The target was a STAS domain-containing protein from Nocardia, possibly represented here by a single domain. Its binding site comprised two helical segments and the loops and strand beside them. The binder was a nanobody, with three variable loops (CDR1 to CDR3) on a supporting framework.

Target sequence: MSTVSLAHSHIANEMPGRRSRCTPNGNGRRTAGTGSTDCLIIAVTGELDMNGLPAFRTALSVAVDAAPPTVIVDLRHTRFLSVRNAVVLLDAVQRATRRGVGILVPNAPPAVERVLDVTGVRTLVHREPDPSSS

Starting nanobody: EVQLVESGGGLVQPGGSLRLSCAASGRTFSIRSMGWFRQAPGQEREFVALIYRSIGYTDYSDSAKGRFTISRDNAKNTVYLQMNSLKPEDTGVYFCAASDENDNRWRYWGQGTQVTVSS

Predicted starting complex, target first:
Amino acid sequence: MSTVSLAHSHIANEMPGRRSRCTPNGNGRRTAGTGSTDCLIIAVTGELDMNGLPAFRTALSVAVDAAPPTVIVDLRHTRFLSVRNAVVLLDAVQRATRRGVGILVPNAPPAVERVLDVTGVRTLVHREPDPSSS
Amino acid sequence: EVQLVESGGGLVQPGGSLRLSCAASGRTFSIRSMGWFRQAPGQEREFVALIYRSIGYTDYSDSAKGRFTISRDNAKNTVYLQMNSLKPEDTGVYFCAASDENDNRWRYWGQGTQVTVSS
Repeated sequence: MSTVSLAHSHIANEMPGRRSRCTPNGNGRRTAGTGSTDCLIIAVTGELDMNGLPAFRTALSVAVDAAPPTVIVDLRHTRFLSVRNAVVLLDAVQRATRRGVGILVPNAPPAVERVLDVTGVRTLVHREPDPSSS
Repeated sequence: EVQLVESGGGLVQPGGSLRLSCAASGRTFSIRSMGWFRQAPGQEREFVALIYRSIGYTDYSDSAKGRFTISRDNAKNTVYLQMNSLKPEDTGVYFCAASDENDNRWRYWGQGTQVTVSS
């Protein structure tokens, strides 16, 4: 059982020439229900198995096709990630890279990290250090 | 800022080979990946190949796989595209591009080099 959601996040740049990065911690509350395209966040909670595959594939396709500067795939609350869903993610990462869309995957639970490692996703994405793990 | 200068284009017969070069200068440490795109008149620019700066990952379009090889000389901040078995449909302007380390956007572009494959 899993919940897959897609949300927009907007990070305001207040000064000329300054650049801000999308982060999972800075994005979630401000962007719910708004039309920002600075970041797109795909958040997955629970166990992402075959039941969640269509929703995950669709969320990734919509996000990458929108071509935001960054798509965040937030797996920090994902307890299980099937190999099939990790392969779907790998395909999306490859498509995003060709399009110049950044993919950021925050550090996830160890079981999920092992699947990301085996499928090759870990080496292709941006990794943001988990602020709670210092 | 990063500047990119392509070279190596030209006229070649079908079945021939060309090697394109793209030299990067300026703030090259800000580069995450470099790649090649091409554009024929009246068509949209299309992805050809890319290579990451810091790891050995490469990717190719379907039309390039098996015929083109992208490579990198880190000491020279230069990427190469070896194009073999060229076909008339490979004709176009080839652009070098580089992505920013902070996002994967293709922010920096060269002026392009013409490749013409004609009998």

Numbering runs sequentially along each chain and follows no antibody scheme. Nothing was measured in the laboratory: all structures and outcomes were computed.

In the starting model, the nanobody's F47, L50 and D59 surrounded target R98, while its Y52 and Y57 lay against target T97 and L124, respectively. R32 of CDR1 reached target L124 and H126, and CDR3 met target P69, R98, V101 and G102. Each round was built on, and compared with, the best design so far.

## Round 1: CDR1 and CDR3

R32->S + N102->E + R107->S greatly reduced predicted binding. R32 had hydrogen-bonded to target H126 and the backbone of target L124, a reach that serine probably could not match. N102 had only grazed H126, and R107 had no steady contact. The variant could not be placed confidently on the target, so its own contacts were unknown.

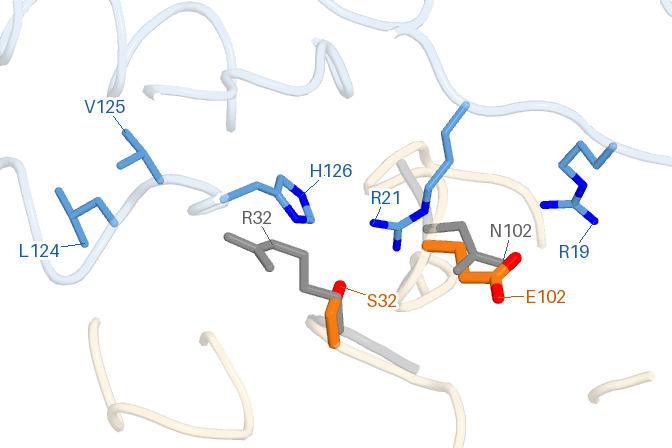
R32->S + N102->E overlaid on the earlier pose near target L124 and H126, with old side chains gray, new ones orange and target residues blue. Dashes in these pictures mark polar contacts in a single prediction; the discussion ignores those that don't recur across predictions.

## Round 2: CDR2

With L50->I + D59->R, the modelled interface deteriorated sharply, leaving no reliable pose. L50 had packed against target T97 and R98, and D59 had formed a salt bridge with R98. Reversing that charge plausibly turned attraction into repulsion, although isoleucine's different branching may also have mattered.

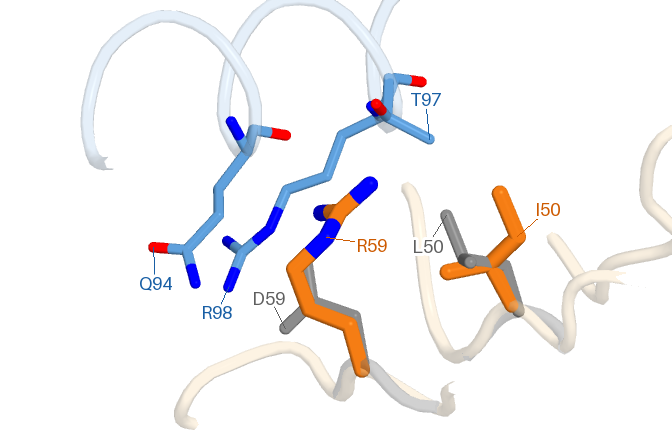
L50->I + D59->R overlaid on the earlier pose beside target T97 and R98.

## Round 3: CDR3

D100->E + E101->S + R107->Q was predicted to be strongly deleterious, and no convincing complex formed. Of these nanobody residues, only E101 had touched the target, faintly, at H126. Direct contacts did not explain the loss.

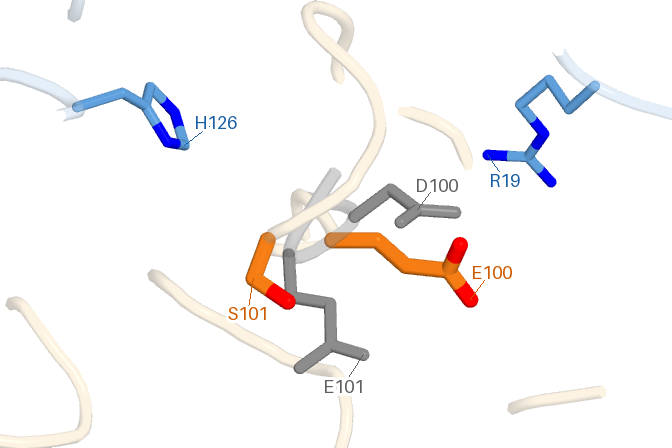
D100->E + E101->S overlaid on the earlier pose near target R19 and H126.

## Round 4: Two tyrosines and CDR3

Predicted binding fell steeply with Y52->L + Y57->H + E101->P, and the pose became uncertain. Y52 had packed on target T97 and hydrogen-bonded to both T97 and the L124 backbone, bonds that a leucine side chain cannot make. Histidine may also have altered packing on target L124, and proline may have constrained CDR3.

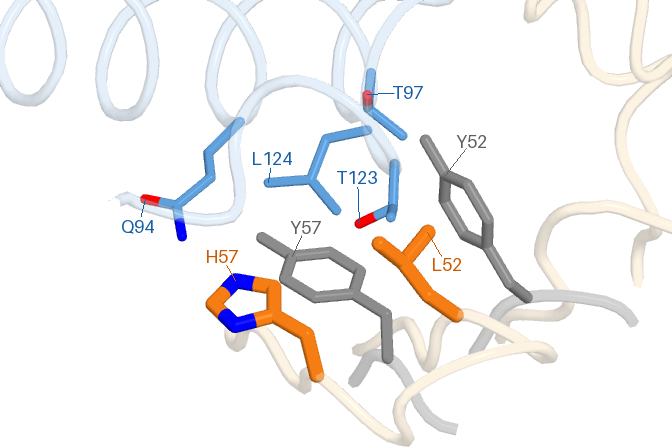
Y52->L + Y57->H near target T97 and L124.

## Round 5: CDR2

L50->E + Y57->N made the modelled interface much worse, with no dependable placement. Both original residues had supplied packing, L50 on target T97 and R98, and Y57 on target L124. Polar replacements probably suited these surfaces poorly, even though glutamate could in principle pair with R98.

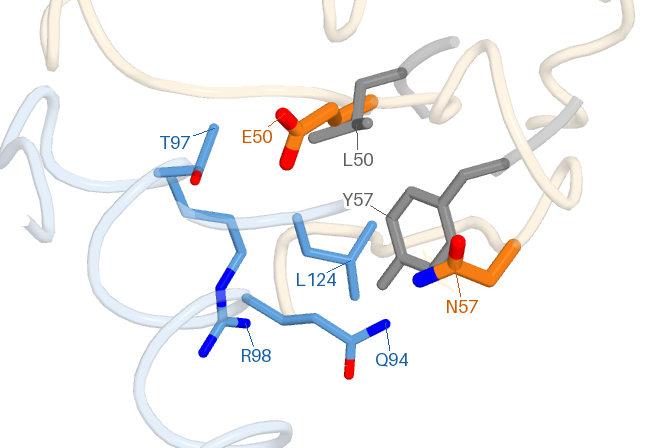
L50->E + Y57->N near target T97, R98 and L124.

## Round 6: CDR2 and CDR3

For Y57->Q + D103->I + R107->Q, predicted binding was severely reduced and the pose unresolved. Glutamine offered target L124 a less hydrophobic partner than the tyrosine ring. D103 had merely brushed target P69, but either CDR3 substitution could have acted through loop shape.

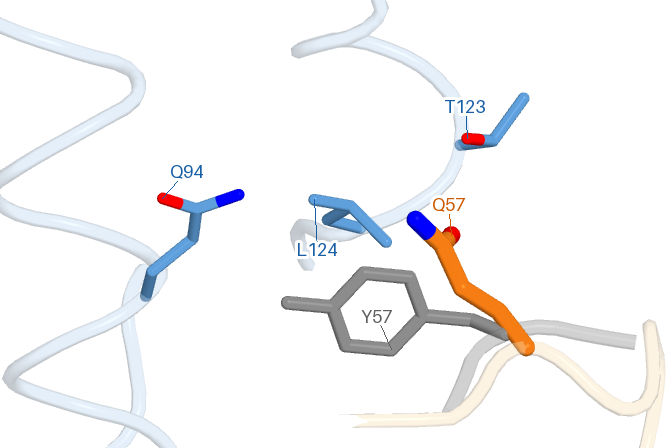
Y57->Q overlaid on the earlier pose near target T123 and L124.

## Round 7: CDR2 and CDR3

Y57->L + N102->Y + N104->D was predicted to be highly deleterious, yielding no trustworthy pose. Leucine kept a hydrophobic side chain at the position facing target L124, but this was not enough in this combination. N104 had packed against target V101 and G102, where a charged aspartate may have been costly to bury.

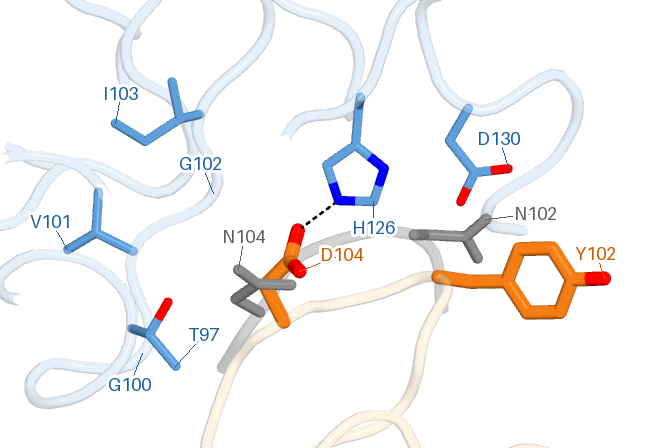
N102->Y + N104->D near target V101, G102 and H126.

## Round 8: CDR2 and CDR3

The modelled interface deteriorated badly with Y57->W + D100->L, and the nanobody's position was no longer well defined. Tryptophan may have been too bulky beside target L124. The nanobody's D100 had made no lasting contact, although losing its charge could have affected CDR3.

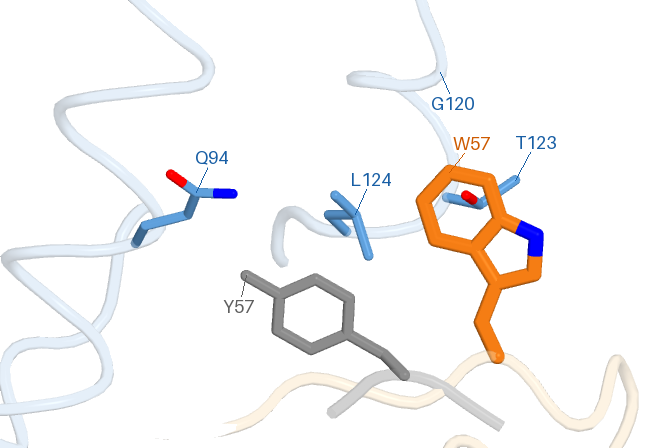
Y57->W near target T123 and L124.

## Round 9: CDR2 and CDR3

I55->L + R107->S lowered predicted binding substantially and left the pose in doubt. I55 had only skimmed target T123 and L124, and R107 had no steady partner on the target, so the contacts offered little explanation.

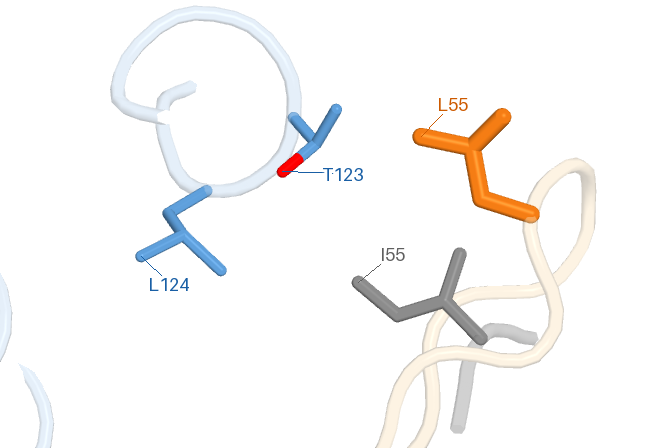
I55->L beside target T123 and L124.

## Round 10: CDR3

After N102->L + R105->N + R107->D, predicted binding was much reduced, with no credible pose. The shorter asparagine may have lost R105's packing on target P69. Replacing two arginines and adding an aspartate also made an already acidic loop considerably more negative.

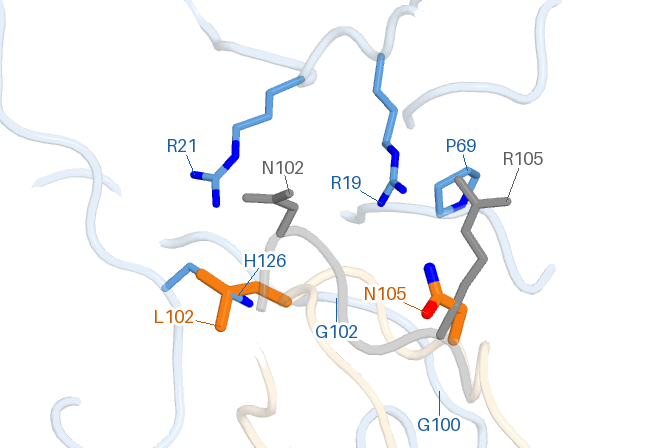
N102->L + R105->N overlaid on the earlier pose near target P69 and H126.

## Round 11: CDR3

D100->E + E101->S was predicted to be deleterious, though the complex retained a pose. The nanobody's E100 still had no steady contact and its S101 still grazed target H126, so contacts did not explain the decline. Round 3 differed only by R107->Q and fared much worse, suggesting that R107 mattered indirectly, perhaps by supporting the loop.

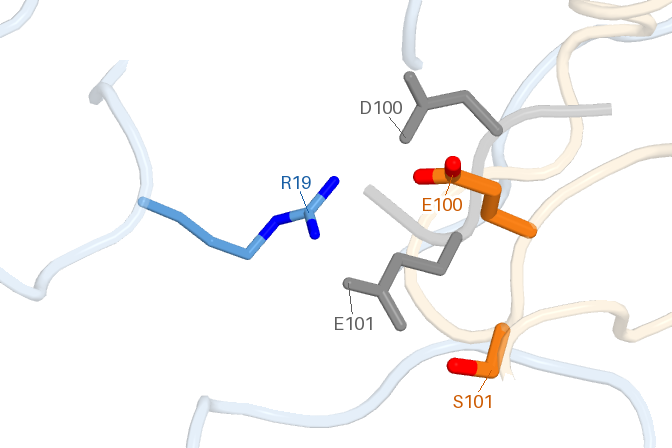
D100->E + E101->S with target R19.

## Round 12: CDR2 and CDR3

I55->Y + D100->Y caused the modelled interface to deteriorate greatly, without a confident placement. I55 had lain at the fringe of target T123 and L124, and the nanobody's D100 had no regular contact. The large rings may have crowded the interface or reshaped the loops.

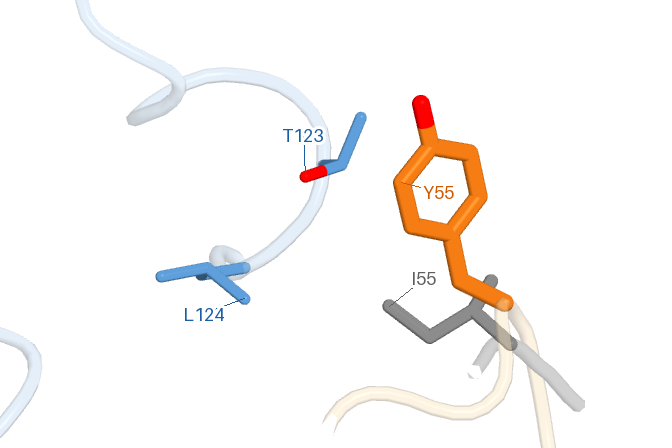
I55->Y overlaid on the earlier pose beside target T123 and L124.

## Round 13: CDR1 and CDR3

Predicted binding dropped heavily with R32->N + E101->D + R107->A, and no reliable complex emerged. Asparagine can form hydrogen bonds but was probably too short to reproduce those of R32 with target L124 and H126. As in round 1, the simultaneous loss of R107 prevented a clean attribution.

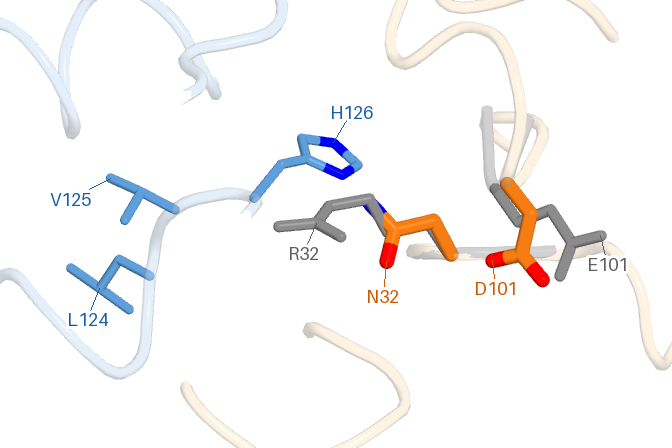
R32->N + E101->D overlaid on the earlier pose near target L124 and H126.

## Round 14: CDR2

I55->T + Y57->V improved predicted binding. T55 still skimmed target T123 and L124, and V57 preserved the packing on L124. Elsewhere, the nanobody's W106 gained a hydrogen bond to the backbone of target T97, while R105 lost its packing on target P69. The smaller, beta-branched pair may have let the nanobody settle differently, but neither substitution was tested alone. Both were carried forward in the new best design so far.

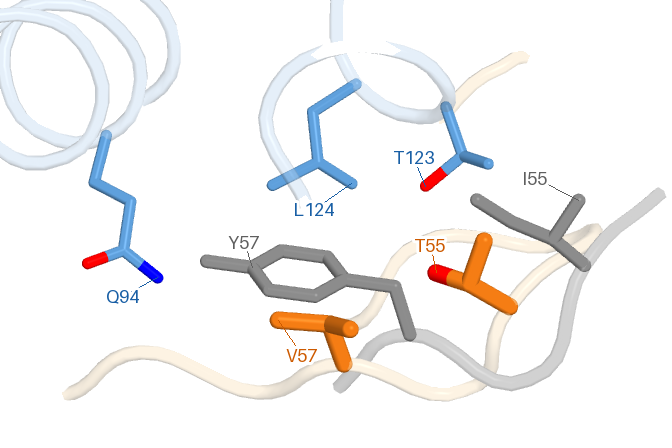
I55->T + Y57->V beside target T123 and L124.

## Round 15: CDR3

S99->T + E101->M was predicted to be very deleterious, leaving the pose undetermined. In the best design so far, the nanobody's S99 had no steady contact, while the backbone of its E101 hydrogen-bonded to target H126. Methionine retains those backbone atoms, so any harm to that bond was presumably indirect, through loop conformation.

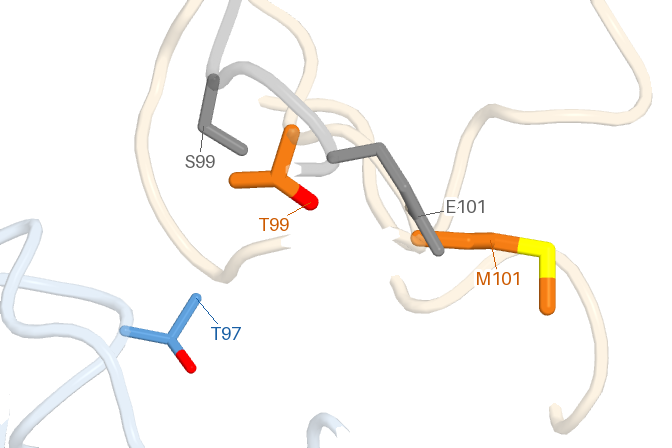
S99->T + E101->M with target T97.

## Round 16: CDR1 and CDR3

The modelled interface improved with S33->V + N102->R + N104->S. Serine 33 had scarcely reached target T97, whereas the larger, nonpolar valine packed against it. The nanobody's S104 kept the hydrogen bond that N104 had by then formed with target H126, and packed on target V101 instead of G102 and H126. Its R102 made no steady contact. The added packing on T97 was a plausible source of the gain, though it was not isolated. All three substitutions were kept.

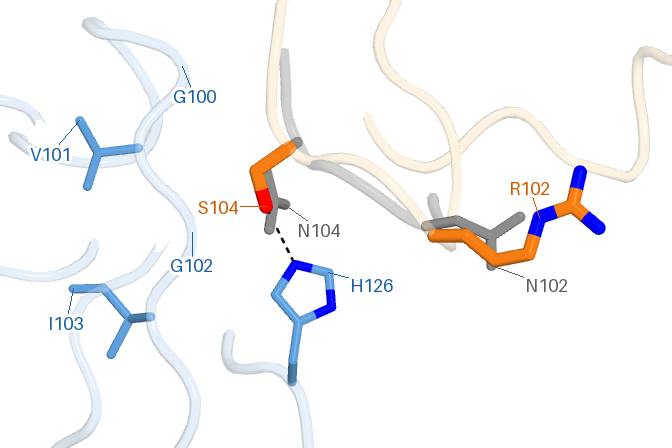
N102->R + N104->S near target V101, G102 and H126.

## The resulting design

The best design overall carried S33->V + I55->T + Y57->V + N102->R + N104->S. Its modelled interface was confident and far better than that of the starting nanobody.

Final nanobody: EVQLVESGGGLVQPGGSLRLSCAASGRTFSIRVMGWFRQAPGQEREFVALIYRSTGVTDYSDSAKGRFTISRDNAKNTVYLQMNSLKPEDTGVYFCAASDERDSRWRYWGQGTQVTVSS

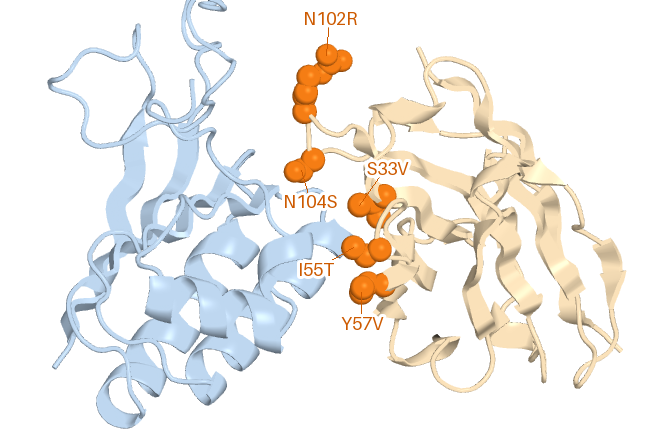
The final complex, with the target pale blue, the nanobody pale orange and the side chains that differ from the start as orange spheres.

## What the predictions favored

Target T97 and R98 formed the centre of the modelled interface. For T97, the predictions favored nonpolar packing from the nanobody's V33 and L50, with Y52 adding both a ring and a hydrogen bond. R98 was met by packing from F47 and L50, a salt bridge from D59 and a hydrogen bond from the Y60 backbone. W106 hydrogen-bonded to the backbone of both target residues.

Around target L124 and H126, the favored arrangement was a long hydrogen-bond donor at nanobody position 32, a compact hydrophobic valine at 57 paired with threonine at 55, and a small, neutral polar residue at 104.

The predictions disfavored combinations that shortened R32, reversed the charge of D59, replaced L50 or Y52, enlarged positions 55 or 57, or put a polar side chain at 57. Every variant altering the nanobody's D100, E101 or R107 also fared worse, so sparse contact did not make a CDR3 position safe to change. Because substitutions were always made in groups, these preferences remain inferences about predicted binding.